# Shaping a minibinder against an Undibacterium coiled coil protein

A tyrosine stood out on the helical surface of the target, a coiled coil domain-containing protein from Undibacterium. In the starting design, an 82-residue minibinder, side chains from helices 2 and 3 gathered around its ring.

Target sequence: MMAKHDAKRDAKRDAYIASIKAQLDELNFGMTDMEERITASKEVMRSHYAKEMEKLHIQAQHLSEKLDEIKSASESSWESMITTTEQLRDAFVNSCHYFKAQLRDE

Starting binder sequence: SKEEAEKALEALKEAMKEILEAAKNGASAEELRKKLSELNKAMKKVAELADSDEELLEKSKSYFSMLPDVQLMIIDQISAQQ

Predicted starting complex, target first:
């Protein structure tokens, strides 16, 4: 059960989660384009690219799981998780950027 | 430039070595967060330069393949200390 002023604090947490979720959704959408490019690539390379793509999906899953942890965290603890959440997001962005360079080089 | 790419790759190699050593030695959460920040910074620089440097792209590939597992391990260690 939540007090009325806790609704304002939950709104801050919800806004943060929504912000990261929007970035995650944008990156996931970009991965669908990468999958199409993999399908269009040379057959000998598709297995390699599929393995790299799977690592991107794992990173996306980790970020999503971290958002679930923030949502279920106590009011006093959730903000302490922001630094590692953003480090995961940055790593995923860097990995996506790097993989796009691999696909372009084909 | 060629010099810029070589420096970025060396920074990535050093950042990876340092964070793995820190984790192995039981470094504090604060130290691990700092090392993780340096690793992400080095990754970002290499990823940006690899857009136009095929040699850098090939030389950095194994580091980027290892990164998801390393980062998960580090974040788990940080969480265990909190």
């Amino acid at each position: 059960m939540m007090a009325k002023h806790d609704a304002k604090r939950d709104a801050k947490r919800d806004a943060y989660i929504a912000s990261i979720k929007a970035q995650l959704d944008e990156l996931n959408f970009g991965m669908t384009d990468m999958e199409e490019r993999i399908t269009a690539s040379k057959e000998v390379m598709r297995s390699h690219y599929a393995k790299e793509m799977e690592k991107l999906h794992i990173q996306a899953q980790h970020l999503s799981e971290k958002l679930d942890e923030i949502k279920s965290a106590s009011e006093s603890s959730w903000e302490s998780m922001i630094t590692t959440t953003e480090q995961l997001r940055d790593a995923f962005v860097n990995s996506c950027h790097y993989f796009k360079a691999q696909l372009r080089d084909e | 430039s060629k010099e810029e790419a070589e420096k970025a790759l060396e920074a990535l190699k050093e950042a990876m070595k340092e964070i793995l050593e820190a984790a192995k030695n039981g470094a504090s959460a604060e130290e691990l967060r700092k090392k993780l920040s340096e690793l992400n910074k080095a990754m970002k620089k290499v990823a940006e330069l690899a857009d136009s440097d095929e040699e850098l792209l090939e030389k950095s590939k194994s580091y980027f393949s290892m990164l998801p597992d390393v980062q998960l391990m580090i974040i788990d260690q940080i969480s265990a200390q909190q």

All structures and binding outcomes described here were computed, and none was measured in an experiment. Each round mutated the best binder so far, called the baseline, and was judged against it.

## Round 1: S60->Y

With S60->Y in place, predicted engagement of the target was far worse than with the starting baseline. The serine, on binder helix 3, had hydrogen-bonded to the target's tyrosine, Y98, whereas its replacement found no lasting partner. Binder A50 and L57 also lost contacts with Y98, suggesting that a bulky ring did not fit here.

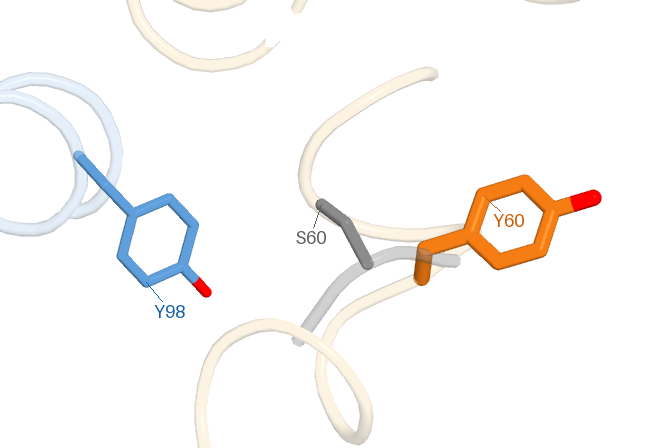
S60->Y beside target Y98, with the old side chain in gray, the new one in orange and the target in blue. The close-ups each come from a single predicted structure, whose polar contacts are dashed; only those that persist from model to model count as bonds in the text.

## Round 2: R33->H

R33->H was predicted to enhance affinity relative to the baseline. The arginine, on helix 2, had offered only a backbone hydrogen bond to target Q87. Histidine kept it, added a side-chain bond to Q87 and rested against target T83 and T84. A compact polar ring probably suited this uncharged patch, and the mutation was carried forward.

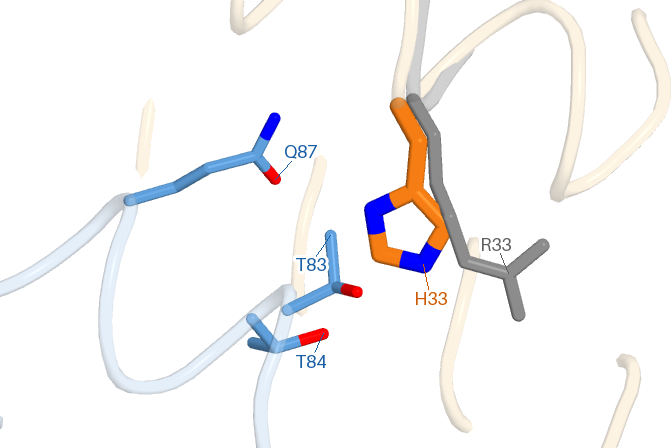
R33->H with target T83, T84 and Q87.

## Round 3: K44->L

The K44->L variant appeared, as modelled, to bind much less strongly than the baseline. Leucine on helix 2 packed against target N94, which lysine had only grazed, while binder D51 lost its packing on target H97. A hydrocarbon side chain may have been a poor neighbour for the polar asparagine. Lysine stayed.

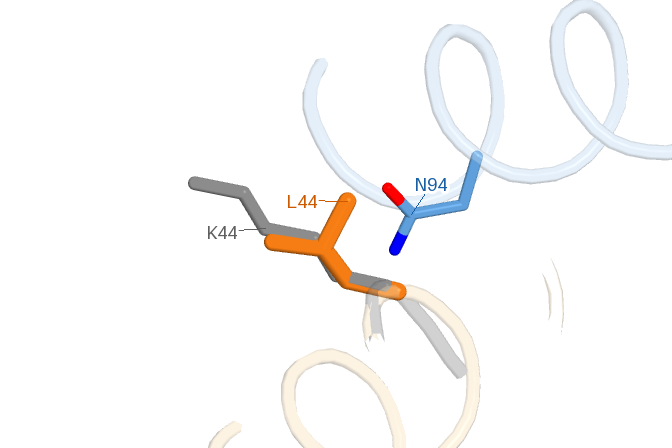
K44->L next to target N94.

## Round 4: L57->W

For L57->W, computed binding deteriorated sharply from the baseline. The helix 3 leucine had nestled among target Y98, A101 and Q102. Tryptophan retained the backbone hydrogen bond to Y98 and touched Y98 and Q102, but lost A101. Its broad, rigid ring presumably fitted this surface less well, and leucine was retained.

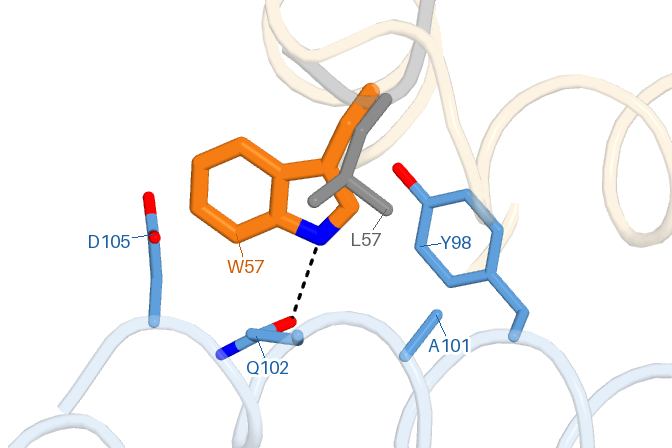
L57->W among target Y98, A101, Q102 and D105.

## Round 5: E48->H and Q71->F

The variant carrying E48->H and Q71->F was predicted to perform far worse than the baseline. Binder E48, on helix 2, had only brushed target H97, while Q71, on helix 3, had hydrogen-bonded to the backbone of target Q87 and leaned on L88. The variant could not be placed reliably on the target, so its contacts were unknown. Both mutations were dropped.

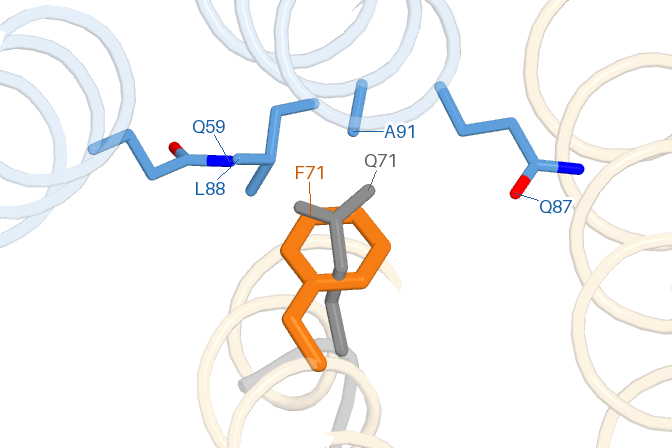
Q71->F laid onto the baseline's pose, near target Q59, Q87, L88 and A91.

## Round 6: E48->N and Q71->I

Once the binder took on E48->N and Q71->I, its engagement was expected to be severely impaired, so the baseline stood. Again no dependable arrangement emerged. Isoleucine, like phenylalanine, cannot reproduce glutamine's side-chain hydrogen bond, a plausible common cause, although position 48 had changed both times too.

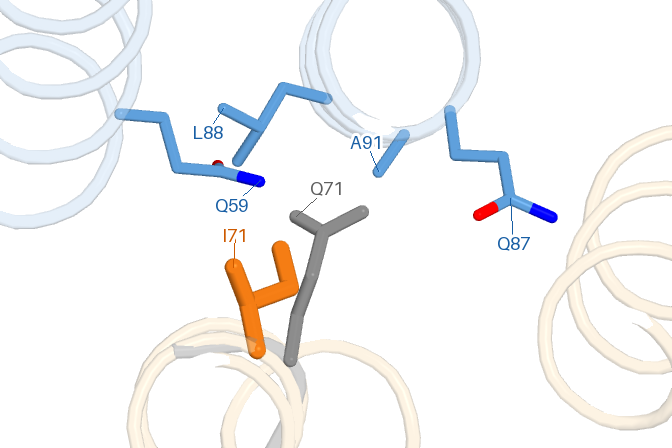
Q71->I superimposed on the baseline's pose, with target Q59, Q87, L88 and A91.

## Round 7: N40->Q

With N40->Q, modelled engagement fell far below the baseline's. The helix 2 asparagine had bonded to the backbone of target Q87, packed against A91 and used its own backbone to bond to N94. Glutamine held on to Q87 but lost A91 and N94. Since both carry an amide, the extra length was the likely problem. Asparagine stayed.

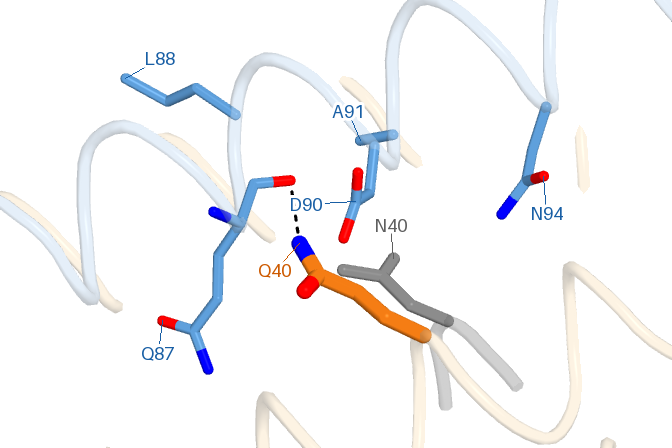
N40->Q with target Q87, A91 and N94.

## Round 8: F64->I

F64->I was predicted to reduce affinity greatly compared with the baseline and was discarded. The helix 3 phenylalanine had lain against target Y98, and with isoleucine the binder's placement became uncertain. Hydrophobicity alone seemed insufficient, perhaps because a shorter, branched side chain cannot reproduce ring-to-ring packing.

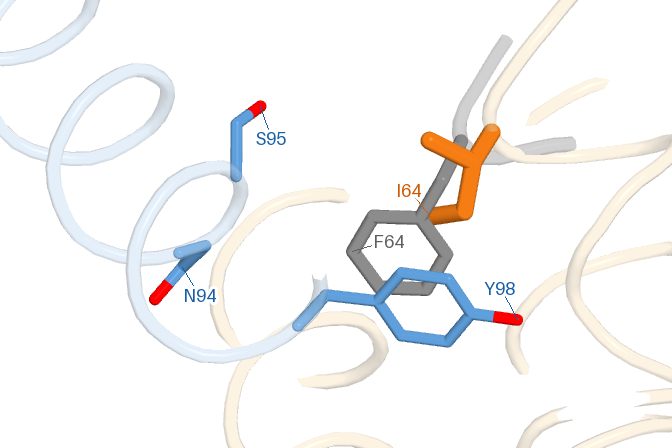
F64->I laid onto the baseline's pose, beside target N94, S95 and Y98.

## Round 9: F64->W and Q71->W

The variant with F64->W and Q71->W seemed, by computation, to bind far less strongly than the baseline. The mutations replaced binder residues that had met target Y98, Q87 and L88, and no trustworthy pose resulted. Either tryptophan might have crowded the interface, but their effects could not be separated. Neither was kept.

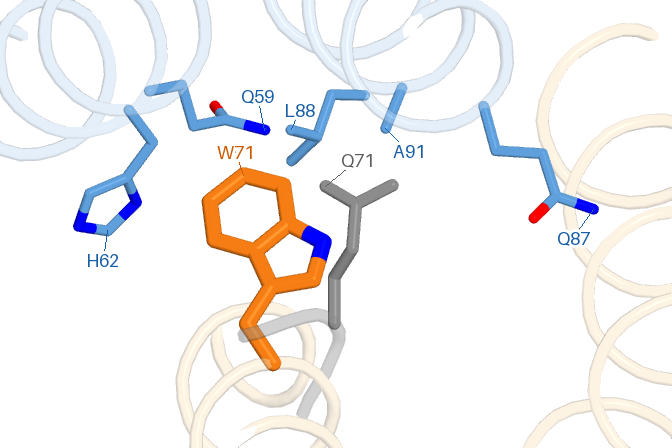
Q71->W overlaid on the baseline's pose, with target Q59, H62, Q87, L88 and A91.

## Round 10: E54->P and M66->E

For E54->P together with M66->E, predicted binding improved on the baseline. On helix 3, E54 had placed a negative charge near target D105, whereas the neutral proline only skimmed it. Position 66 had no persistent target contact before or after. Elsewhere, binder N40 gained packing on target D90, S60 settled against Y98, and S79 bonded to target K66.

Relief of charge repulsion was a reasonable explanation, although neither mutation was tested alone. Both entered the baseline.

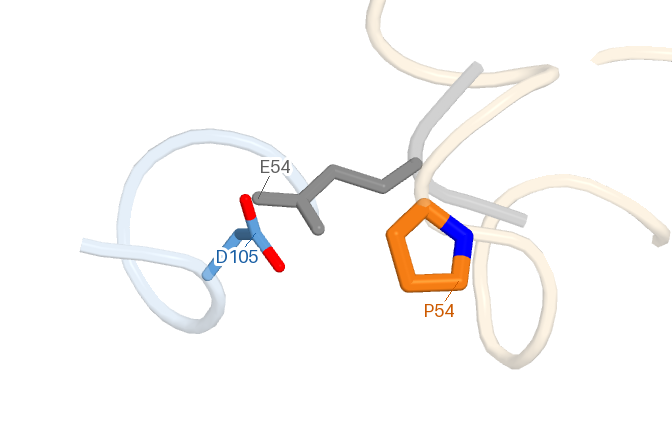
E54->P near target D105.

## Round 11: M43->Q

The M43->Q variant was predicted to perform better than the baseline. Methionine on helix 2 had simply packed against target N94. Glutamine preserved that packing and hydrogen-bonded to N94, S95 and the backbone of A91, apparently satisfying polar groups that methionine could not. Among other shifts, binder D69 gained a salt bridge to target K55. The mutation was carried forward.

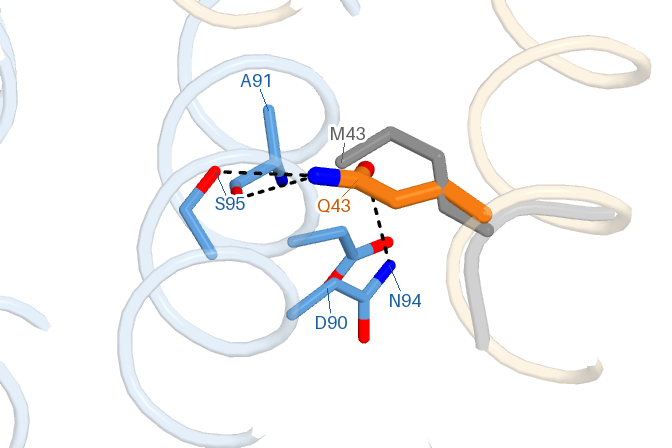
M43->Q among target D90, A91, N94 and S95.

## Round 12: S65->M

When the binder took on S65->M, engagement was expected to remain near the baseline's. On helix 3, serine's side-chain hydrogen bonds to target E52 and K55 gave way to packing on target K51, while the backbone bond to K55 survived. The exchange may have roughly balanced out, and serine stayed.

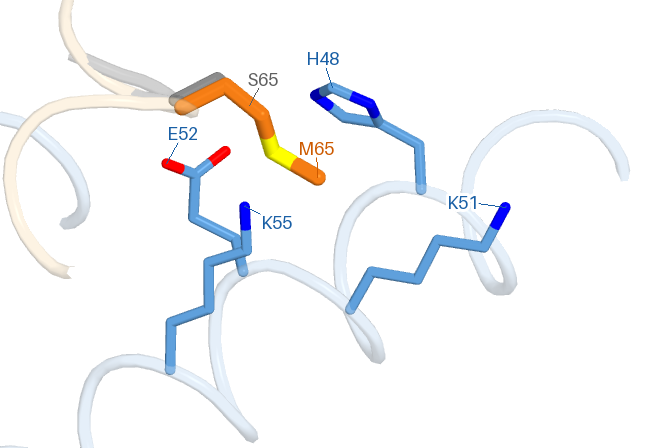
S65->M with target H48, K51, E52 and K55.

## Round 13: L36->F

With L36->F in place, modelled engagement was about as good as the baseline's. Both side chains reached from helix 2 to pack against target Q87. The larger ring seemed to be accommodated without finding new partners, and it was not adopted.

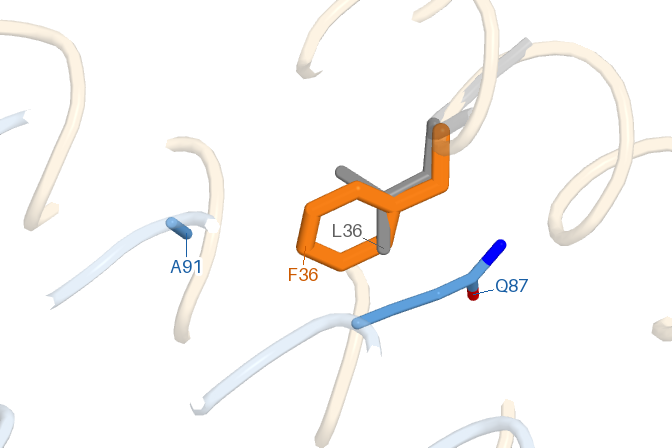
L36->F beside target Q87 and A91.

## Round 14: D69->K

D69->K was predicted to roughly preserve the baseline's affinity. Reversing this helix 3 charge removed the salt bridge to target K55 and left lysine without a regular partner. Binder Q71 and L72 also lost contacts with target Q59, while A47 regained target H97. The contacts did not readily explain the neutral outcome. Aspartate remained.

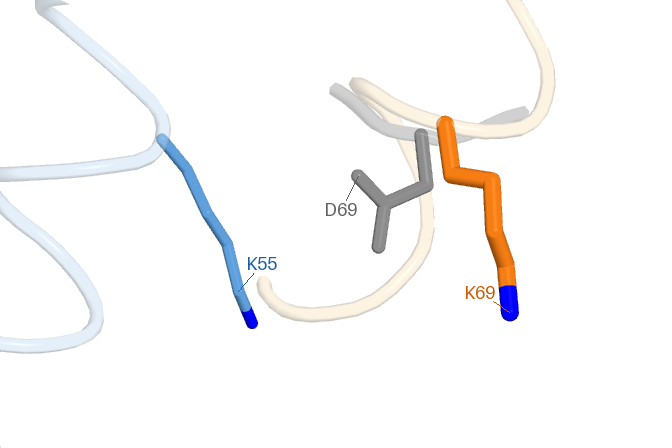
D69->K near target K55.

## Round 15: K44->N

The K44->N variant appeared in the prediction to bind about as strongly as the baseline, which was retained. Asparagine packed against target N94, as lysine by now did. Set beside the leucine of round 3, this suggested that polarity mattered more than positive charge, though the baseline had changed in between.

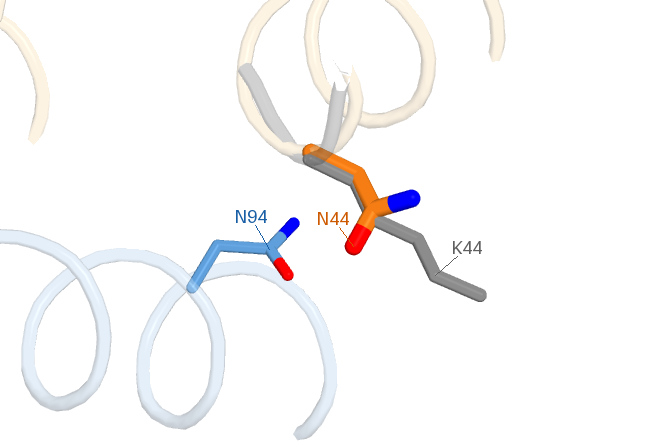
K44->N next to target N94.

## Round 16: L36->R and E48->L

For L36->R with E48->L, computed binding dropped far below the baseline's. Arginine still packed against target Q87, and position 48 still only grazed target H97. However, hydrogen bonds vanished between binder Q43 and target N94, D51 and R104, and Q71 and Q59. Either helix 2 mutation might have shifted the wider interface, and neither was kept.

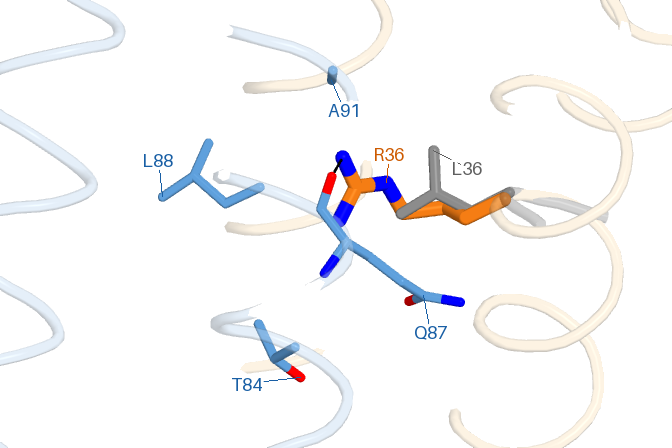
L36->R with target T84, Q87, L88 and A91.

## Round 17: Q43->R

The Q43->R variant was predicted to perform much worse than the baseline. Arginine packed against target A91 and N94 and still bonded to S95, but lost glutamine's hydrogen bonds to N94 and the A91 backbone. Binder N40 also lost its contacts with those residues. A long, charged side chain probably disrupted a closely fitted network, so glutamine stayed.

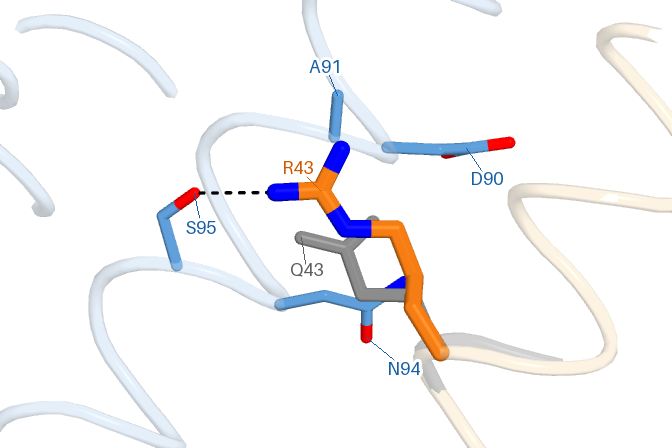
Q43->R among target D90, A91, N94 and S95.

## What the target wants from a binder

The best design emerged in round 11. It combined R33->H, M43->Q, E54->P and M66->E, and was predicted to bind far better than the start.

Final binder sequence: SKEEAEKALEALKEAMKEILEAAKNGASAEELHKKLSELNKAQKKVAELADSDPELLEKSKSYFSELPDVQLMIIDQISAQQ

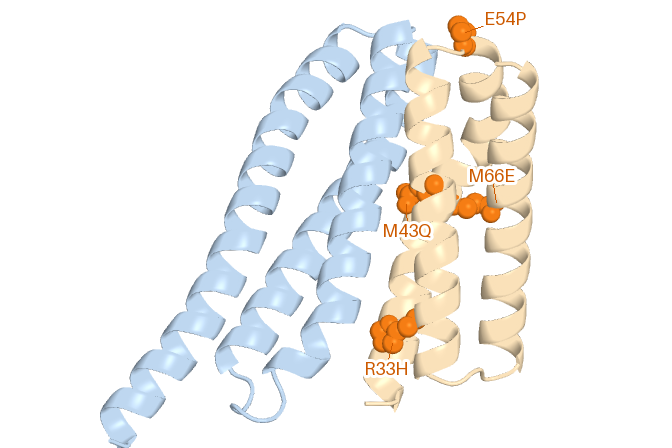
The final complex, with the target in pale blue, the binder in pale orange and side chains that differ from the start as orange spheres.

Around target Y98, the predictions favored a close fit from the binder: leucine at 57, a small hydrogen-bonding serine at 60 and phenylalanine at 64. Along the target's stretch from T83 to S95, they favored hydrogen-bonding side chains of matching reach: histidine at 33, asparagine at 40 and glutamine at 43. There was more latitude at 36 (leucine or phenylalanine), 44 (lysine or asparagine), 65 and 69.

The predictions argued against large rings at 57 and 60, isoleucine at 64, leucine at 44, extra length at 40 and arginine at 43. They also leaned toward keeping glutamine at 71 and avoiding a negative charge near target D105, although both lessons rested on paired mutations.